# Nanobody substitutions against a RelE family toxin

The target is a RelE family toxin from a type II toxin-antitoxin system of Micrococcales, possibly a single domain of the protein. Its site combines helices with an adjoining strand, presenting hydrophobic side chains bordered by charged ones.

Target sequence: MSDTPSEDRAGDPGAWNVEVTGPALSWFRQLPEKAAAAIVEFVTGPLADNPRRLSKPLTNELLGLRTARRGDYRVLFTLDPEQHVLYVHRIEHRSSVYKAR

Starting nanobody: ELQLVESGGGLVQAGGSLTVSCAASGRISDILVWGWSRQAPGKERELVAGILLSGRASYADSVKGRFTISRDNAKNTLYLQMNSLKPEDTAMYYCAAGYLRSGRPPSLSGYDYWGQGTQVTVSG

This is the structural model for those sequences.
């Protein structure tokens, strides 16, 4: 089958469009290459297909943030239902980051 | 800042092969999407091929089966292997990189960094 983005995936009204925000890029810079690649595969595949099932809201819910786990990392993102876009904001190592905020 | 420099363009006969390259320098980690576009004389620029950081590649229908995109992380270099070239493939080929935008048709606005281009001319 074709390696191009298919009509099914590109035009699927159920799958979310994914955008990595400018701030999230600084977090990607700090990741090992394998981890960054795995997170890209996760957010463009399973997470984009069903973001609410694969994530949970953060307890203090600032700005509608949700978190999804992939291995030792957590992806912090928001959803814009009106535009059907999933915005990735941060990538955090599981053990070190929640304490700061 | 991320800088992209293409090379490898030239003149080739129809049916031939050519590989163009794009060397990246600076903030390589900004490259979540890396790809090629082209612009033929008198036509609008069009996307040709792209590759995600995950390794997943995509191609325009007009080049599918003939072109292969790949990246060499050790050399920070993107390649486009072009086989079975046709006169219609004659164009300036541009390397582009940027933030991740997936789940929609690719667009030129989805790329933040662009190279200067390398000319590919297919005769016959």
């Amino acid at each position: 089958m074709s390696d191009t983005p298919s009509e099914d995936r590109a035009g699927d009204p159920g799958a979310w469009n994914v955008e990595v925000t400018g701030p999230a890029l600084s977090w990607f810079r700090q990741l090992p290459e394998k981890a960054a690649a795995a997170i890209v595969e996760f957010v463009t595949g399973p997470l984009a297909d069903n973001p609410r099932r694969l994530s949970k809201p953060l307890t203090n819910e600032l700005l509608g943030l949700r978190t999804a786990r992939r291995g030792d990392y957590r992806v912090l993102f928001t959803l814009d239902p009106e535009q059907h876009v999933l915005y990735v904001h941060r990538i955090e190592h599981r053990s070190s980051v929640y304490k700061a905020r | 800042e991320l800088q992209l420099v293409e090379s490898g363009g030239g003149l080739v006969q129809a049916g031939g092969s050519l590989t163009v390259s794009c060397a990246a320098s600076g903030r390589i980690s900004d490259i979540l999407v890396w790809g090629w576009s082209r612009q033929a004389p008198g036509k609008e620029r069009e996307l040709v091929a792209g590759i995600l950081l995950s390794g997943r590649a995509s191609y325009a229908d007009s080049v599918k089966g003939r072109f292969t995109i790949s990246r060499d992380n050790a050399k920070n270099t993107l390649y486009l292997q072009m086989n079975s070239l046709k006169p219609e493939d004659t164009a300036m080929y541009y390397c582009a990189a940027g933030y991740l935008r997936s789940g929609r048709p690719p667009s030129l606005s989805g790329y933040d960094y662009w190279g200067q281009g390398t000319q590919v001319t297919v005769s016959g």

Structures and outcomes here are computed rather than measured, with each effect drawn from a comparison of predicted interfaces. Numbering is sequential along each chain, not an antibody scheme.

At the start, the nanobody's CDR1 lies against target Val20, Leu25, Phe28 and Arg29. CDR2 covers the target helix from Ala36 to Glu41, and CDR3 forms backbone hydrogen bonds with target Val18 and Val20 in the strand. Every substitution is in the nanobody, and each mutant is built on the best design so far.

## p.Ser29Tyr

Against the starting design, p.Ser29Tyr likely loses on binding by a wide margin. Ser29 in CDR1 rests against target Arg29, whereas the mutant has no reliable pose. A phenol ring may be too bulky for that spot.

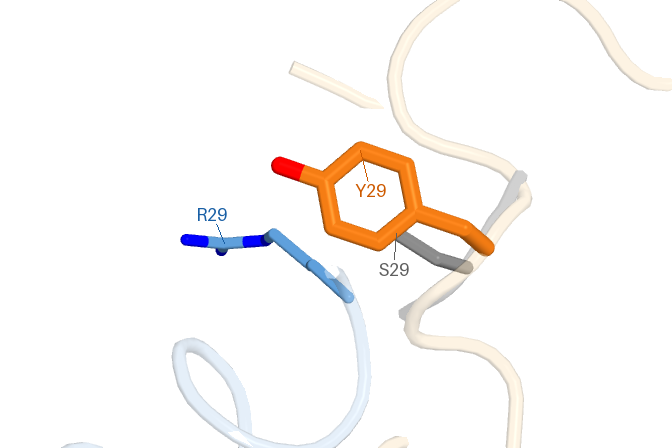
p.Ser29Tyr laid onto the earlier pose near target Arg29, with the old side chain gray, the new one orange and the target blue. Throughout, dashed lines are the polar contacts of just the one model drawn; the discussion ignores those that don't recur across predictions.

## p.Tyr99His

In silico, the affinity of p.Tyr99His improves over the starting design. Both rings at this CDR3 position lie against target Leu25, so the contacts do not explain the gain, though the smaller, polar imidazole may fit more comfortably. His99 is carried forward.

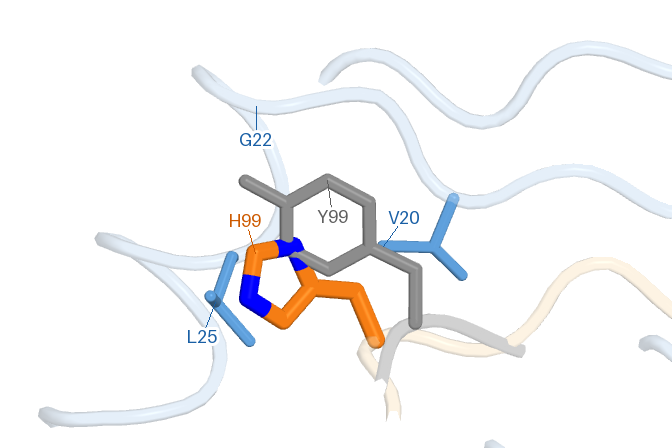
p.Tyr99His with target Val20, Gly22 and Leu25.

## p.Leu53Phe and p.Ser54Arg

Judged against the best design so far, this mutant's predicted hold is far looser. In CDR2, Leu53 sits on target Ala36, Ala37 and Val40, while Ser54 hydrogen-bonds to target Glu41. The mutant cannot be placed with confidence. Arginine could in principle pair with the glutamate, but one or both larger side chains probably crowd the helix.

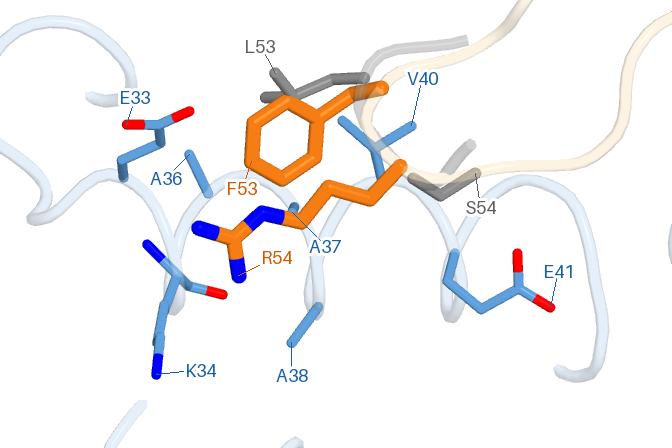
p.Leu53Phe and p.Ser54Arg on the earlier pose, near target Ala36, Ala37, Val40 and Glu41.

## p.His99Phe

Next to the best design so far, p.His99Phe is predicted to bind worse. Phenylalanine keeps the contact with target Leu25. Since histidine outranks both six-membered rings, its size or ring nitrogens may matter more than added hydrophobic surface.

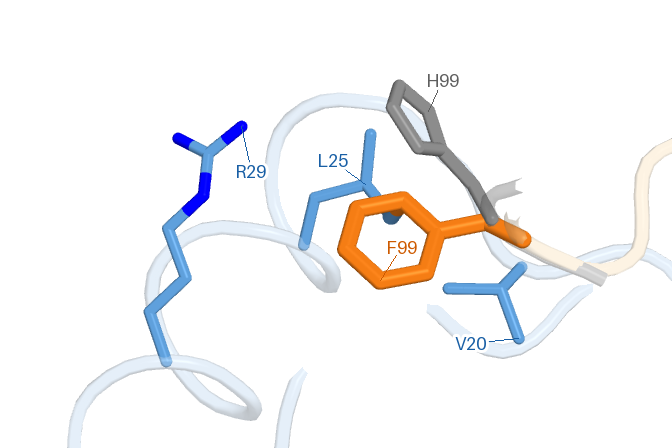
p.His99Phe with target Val20, Leu25 and Arg29.

## p.Leu32Asp and p.Ser54Gly

Against the best design so far, this pair likely loses heavily on binding. Leu32 in CDR1 occupies a hydrophobic patch formed by target Val20, Leu25 and Phe28, and the mutant has no dependable pose. Burying a carboxylate there should be costly, but glycine also removes the hydroxyl that bonds to target Glu41, so either could contribute.

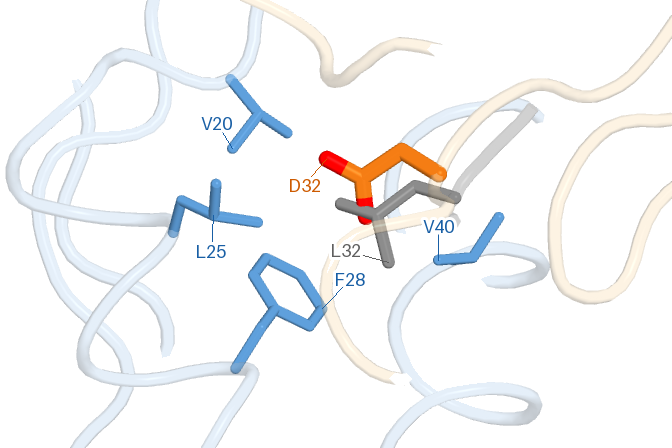
p.Leu32Asp on the earlier pose, among target Val20, Leu25, Phe28 and Val40.

## p.Ala57Thr

The computed affinity of p.Ala57Thr improves over the best design so far. Neither residue at this CDR2 position touches the target consistently, which leaves the gain unexplained by direct contact. Threonine favors extended backbones and might steady the end of the loop. Thr57 is kept.

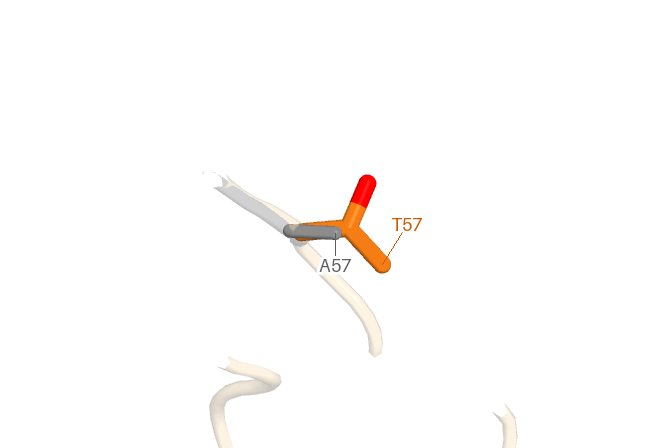
p.Ala57Thr, with no target residue near enough to be drawn.

## p.Leu32Ile

Judged against the best design so far, the modelled hold of p.Leu32Ile is much looser. Leu32 now contacts target Val20, Phe28 and Val40, whereas isoleucine reaches target Leu25 and Phe28. The pose shifts, and nanobody Asp30 loses its packing against target Arg29. Hydrophobicity alone seems insufficient: moving the branch closer to the backbone apparently changes how CDR1 seats.

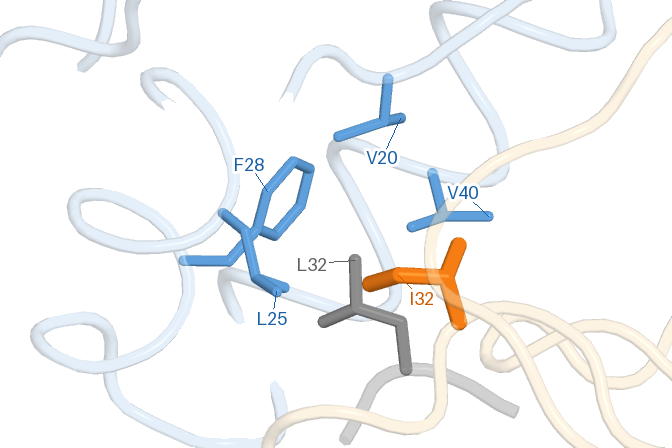
p.Leu32Ile among target Val20, Leu25, Phe28 and Val40.

## p.Leu32Lys and p.Arg104Val

Next to the best design so far, this mutant is expected to bind far worse. No trustworthy pose emerges. Lysine would bring charge into the hydrophobic patch, while valine cannot reproduce the hydrogen bond from Arg104 in CDR3 to the backbone of target Ala15. The charge is a plausible cause, though the pair does not isolate it.

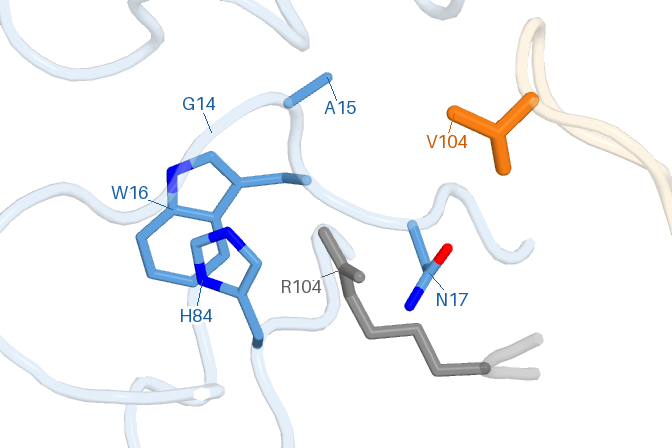
p.Arg104Val on the earlier pose, near target Ala15, Trp16 and Asn17.

## p.Arg56Thr and p.Gly103Leu

Against the best design so far, these substitutions likely lose a great deal of binding. Arg56 in CDR2 only grazes target Glu41, Thr44 and Gly45, and Gly103 in CDR3 just brushes target Asn17. Such light contacts hardly explain why the mutant lacks a reliable pose. An altered loop shape is one possibility.

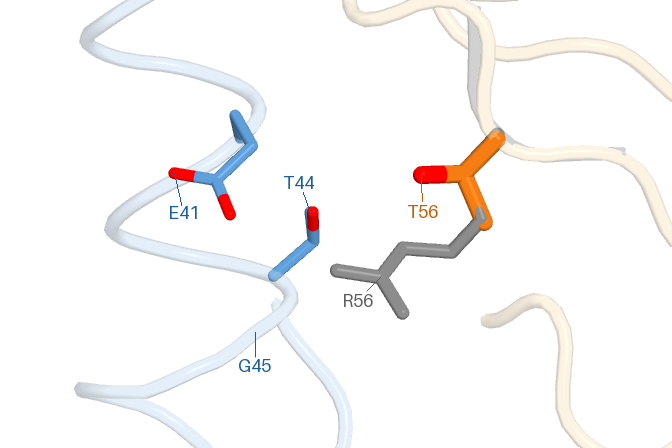
p.Arg56Thr on the earlier pose, near target Glu41, Thr44 and Gly45.

## p.Ser29Tyr and p.Gly103Thr

In silico, this mutant's affinity declines relative to the best design so far. The pose shifts, and Tyr29 lies against target Glu33, whereas serine met target Arg29. Thr103, like glycine, only skims target Asn17, to which nanobody Arg104 gains a backbone hydrogen bond. The complex may be accommodating tyrosine at the price of a poorer overall fit.

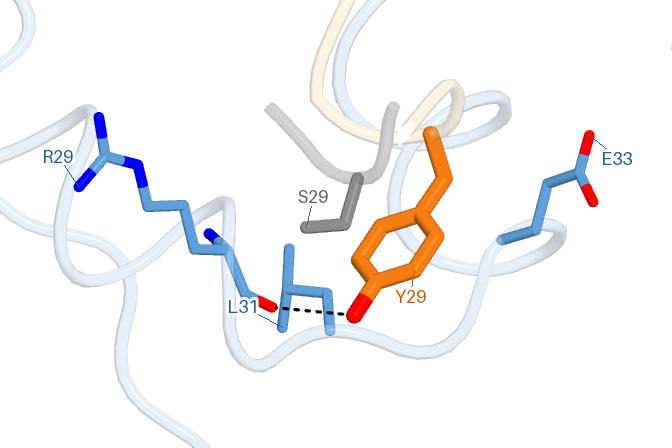
p.Ser29Tyr near target Arg29, Leu31 and Glu33, with the old binder laid onto the new pose.

## p.Trp34Tyr and p.Arg104Ser

Judged against the best design so far, this mutant's predicted hold is firmer. Neither aromatic residue at CDR1 position 34 makes a lasting target contact. Arg104 reaches target Ala15 and Asn17, while Ser104 instead forms a backbone-to-backbone hydrogen bond with target Val18. Closer pairing with the strand may help, as might an internal adjustment around Tyr34. Both are carried forward.

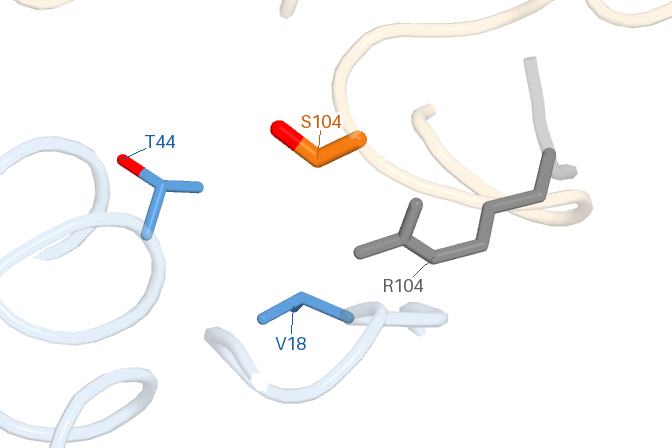
p.Arg104Ser near target Val18 and Thr44, with the old binder laid onto the new pose.

## p.Leu100Tyr and p.Gly103Met

Next to the best design so far, this CDR3 mutant is predicted to bind much worse. Tyr100 keeps leucine's backbone hydrogen bond and packing with target Val20, and adds target Val18 and Thr44. However, Met103 lacks glycine's faint contacts with target Val18 and Glu19, and nanobody Leu32 loses target Val40. Extra contact in one loop may come at the expense of another.

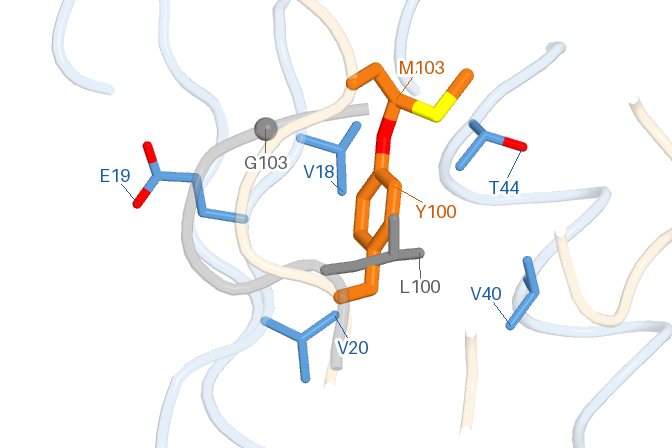
p.Leu100Tyr and p.Gly103Met with target Val18, Glu19, Val20, Val40 and Thr44.

## p.Ser29Trp

Against the best design so far, p.Ser29Trp likely loses badly on binding. Tryptophan still lies against target Arg29, but nanobody Arg27 no longer does. Together with the tyrosine mutants, this suggests that a large ring here disturbs the fit of CDR1.

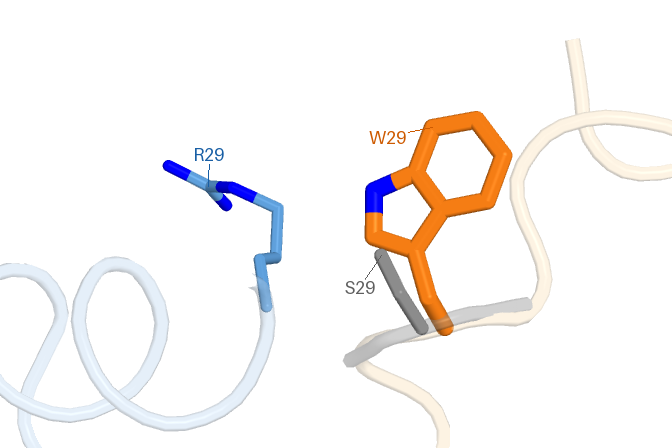
p.Ser29Trp beside target Arg29.

## p.Leu32Ile and p.Arg101Tyr

This mutant's computed affinity falls steeply relative to the best design so far. Beforehand, Leu32 contacts target Val20, Phe28 and Val40, and Arg101 in CDR3 leans on target Leu25. Afterwards, the pose is uncertain. Isoleucine alone gives a large predicted loss in an earlier background, so little can be concluded about Tyr101.

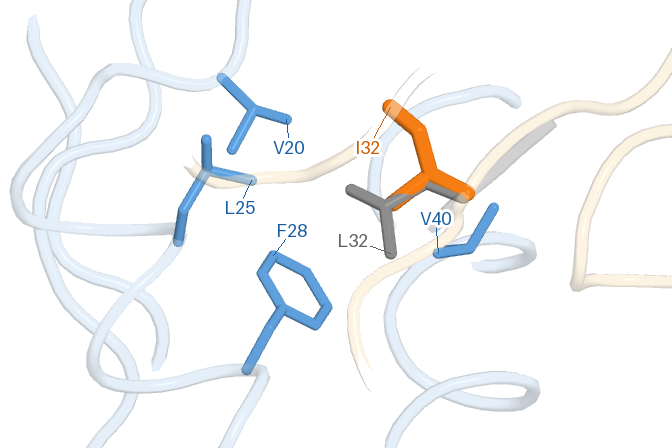
p.Leu32Ile on the earlier pose, among target Val20, Leu25, Phe28 and Val40.

## p.Leu53Ile and p.Ser54Lys

Judged against the best design so far, this pair's modelled hold is far looser. Leu53 and Ser54 together cover target Ala36, Ala37, Val40 and Glu41, and the mutant finds no convincing placement. Again, a positive charge near the glutamate is not enough. The helix may tolerate neither altered branching nor extra length, although these effects cannot be separated.

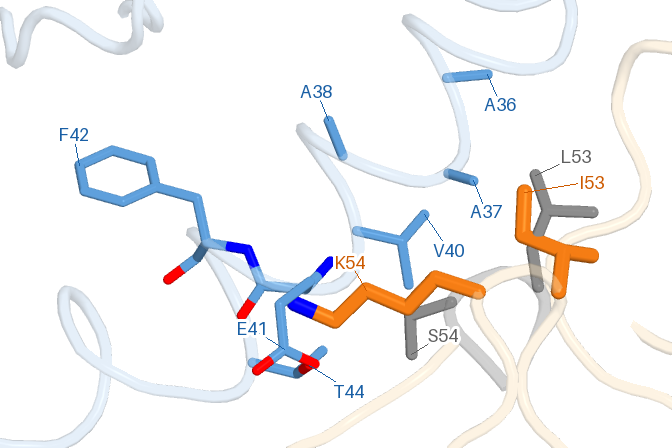
p.Leu53Ile and p.Ser54Lys on the earlier pose, near target Ala36, Ala37, Val40 and Glu41.

## p.Asp30Trp

Next to the best design so far, p.Asp30Trp is expected to bind far worse. Asp30 in CDR1 rests against target Arg29 and forms a salt bridge with it, while the mutant has no well-defined pose. Losing the charge pair and adding a bulky indole could each be responsible.

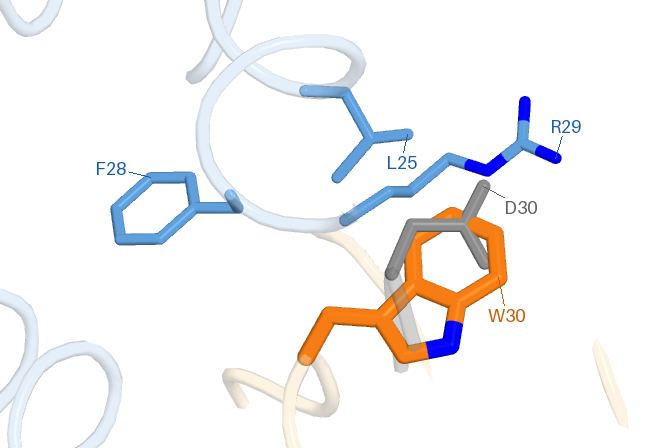
p.Asp30Trp with target Leu25, Phe28 and Arg29.

## p.Arg27Asp and p.His99Met

Against the best design so far, this mutant likely loses on binding by a large margin. Arg27 in CDR1 lies against target Arg29 despite their like charges. Aspartate might seem a better partner, but it makes no stable target contact, perhaps because it is too short. Met99 retains the contact with target Leu25, though replacing histidine may carry its own cost.

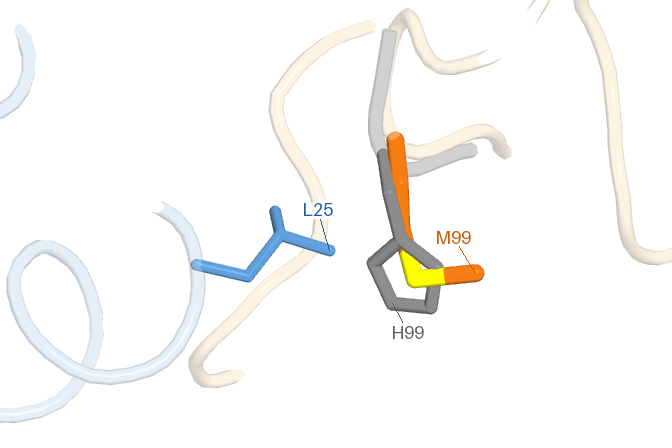
p.His99Met beside target Leu25.

## p.Ser102Ala and p.Pro106Ser

In silico, this CDR3 mutant's affinity improves over the best design so far. Ser102 only brushes target Glu19, whereas Ala102 forms a backbone-to-backbone hydrogen bond with target Val18. Serine makes that same bond in the starting design, so the gain may reflect how the loop sits. Position 106 has no persistent target contact either way, but removing proline could relax the backbone. Both substitutions are kept.

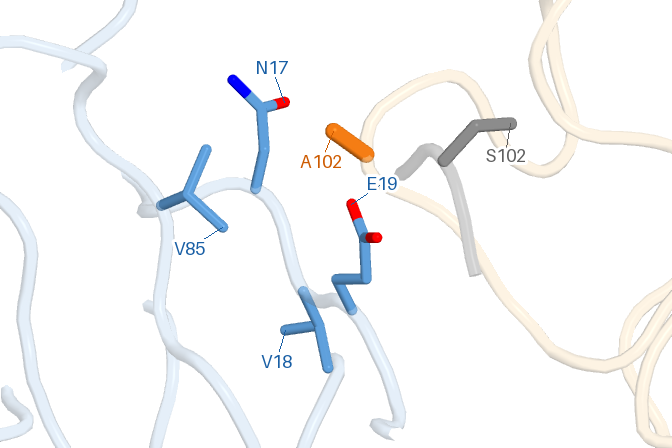
p.Ser102Ala with target Asn17, Val18, Glu19 and Val85.

## The resulting design

The best design overall carries p.Trp34Tyr, p.Ala57Thr, p.Tyr99His, p.Ser102Ala, p.Arg104Ser and p.Pro106Ser. It is predicted to bind far better than the start, and its interface is modelled with confidence.

Final sequence: ELQLVESGGGLVQAGGSLTVSCAASGRISDILVYGWSRQAPGKERELVAGILLSGRTSYADSVKGRFTISRDNAKNTLYLQMNSLKPEDTAMYYCAAGHLRAGSPSSLSGYDYWGQGTQVTVSG

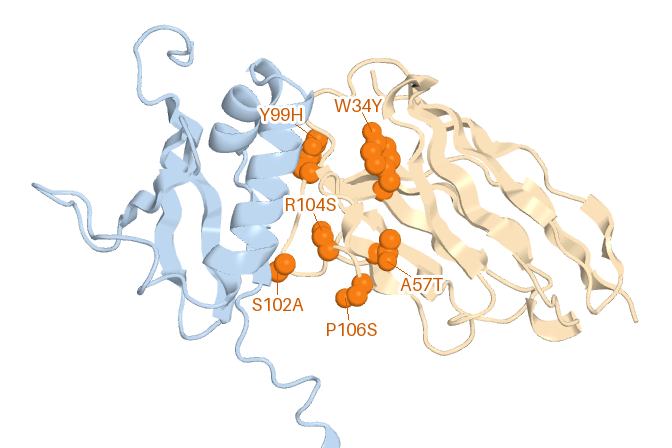
The whole final complex, with the target pale blue, the nanobody pale orange and side chains that differ from the start as orange spheres.

## What this target wants from a binder

The predictions favor a closely fitted aliphatic center. Nanobody Leu32 sits on target Val20, Phe28 and Val40, where even isoleucine fares poorly. Nanobody Leu53 covers target Ala36 and Ala37, and nanobody Leu100 meets target Val20 and Thr44, although the evidence for these two comes only from paired substitutions.

Around that center, they favor compact polar side chains: the nanobody's Ser29 and Asp30 beside target Arg29, its Ser54 beside target Glu41, and its His99 on target Leu25. The final model also has salt bridges from nanobody Arg71 and Arg101 to target Glu33 and Glu19, respectively, and hydrogen bonds from nanobody Arg56 to target Thr44.

Along the strand, the favored CDR3 pairs its backbone at positions 100 and 102 with target Val20 and Val18, and has small residues at 102 through 104. The predictions argue against large rings at nanobody positions 29 and 30 and altered branching at 32. Less directly, they discourage charge at 32, long basic residues at 54 and bulk at 103.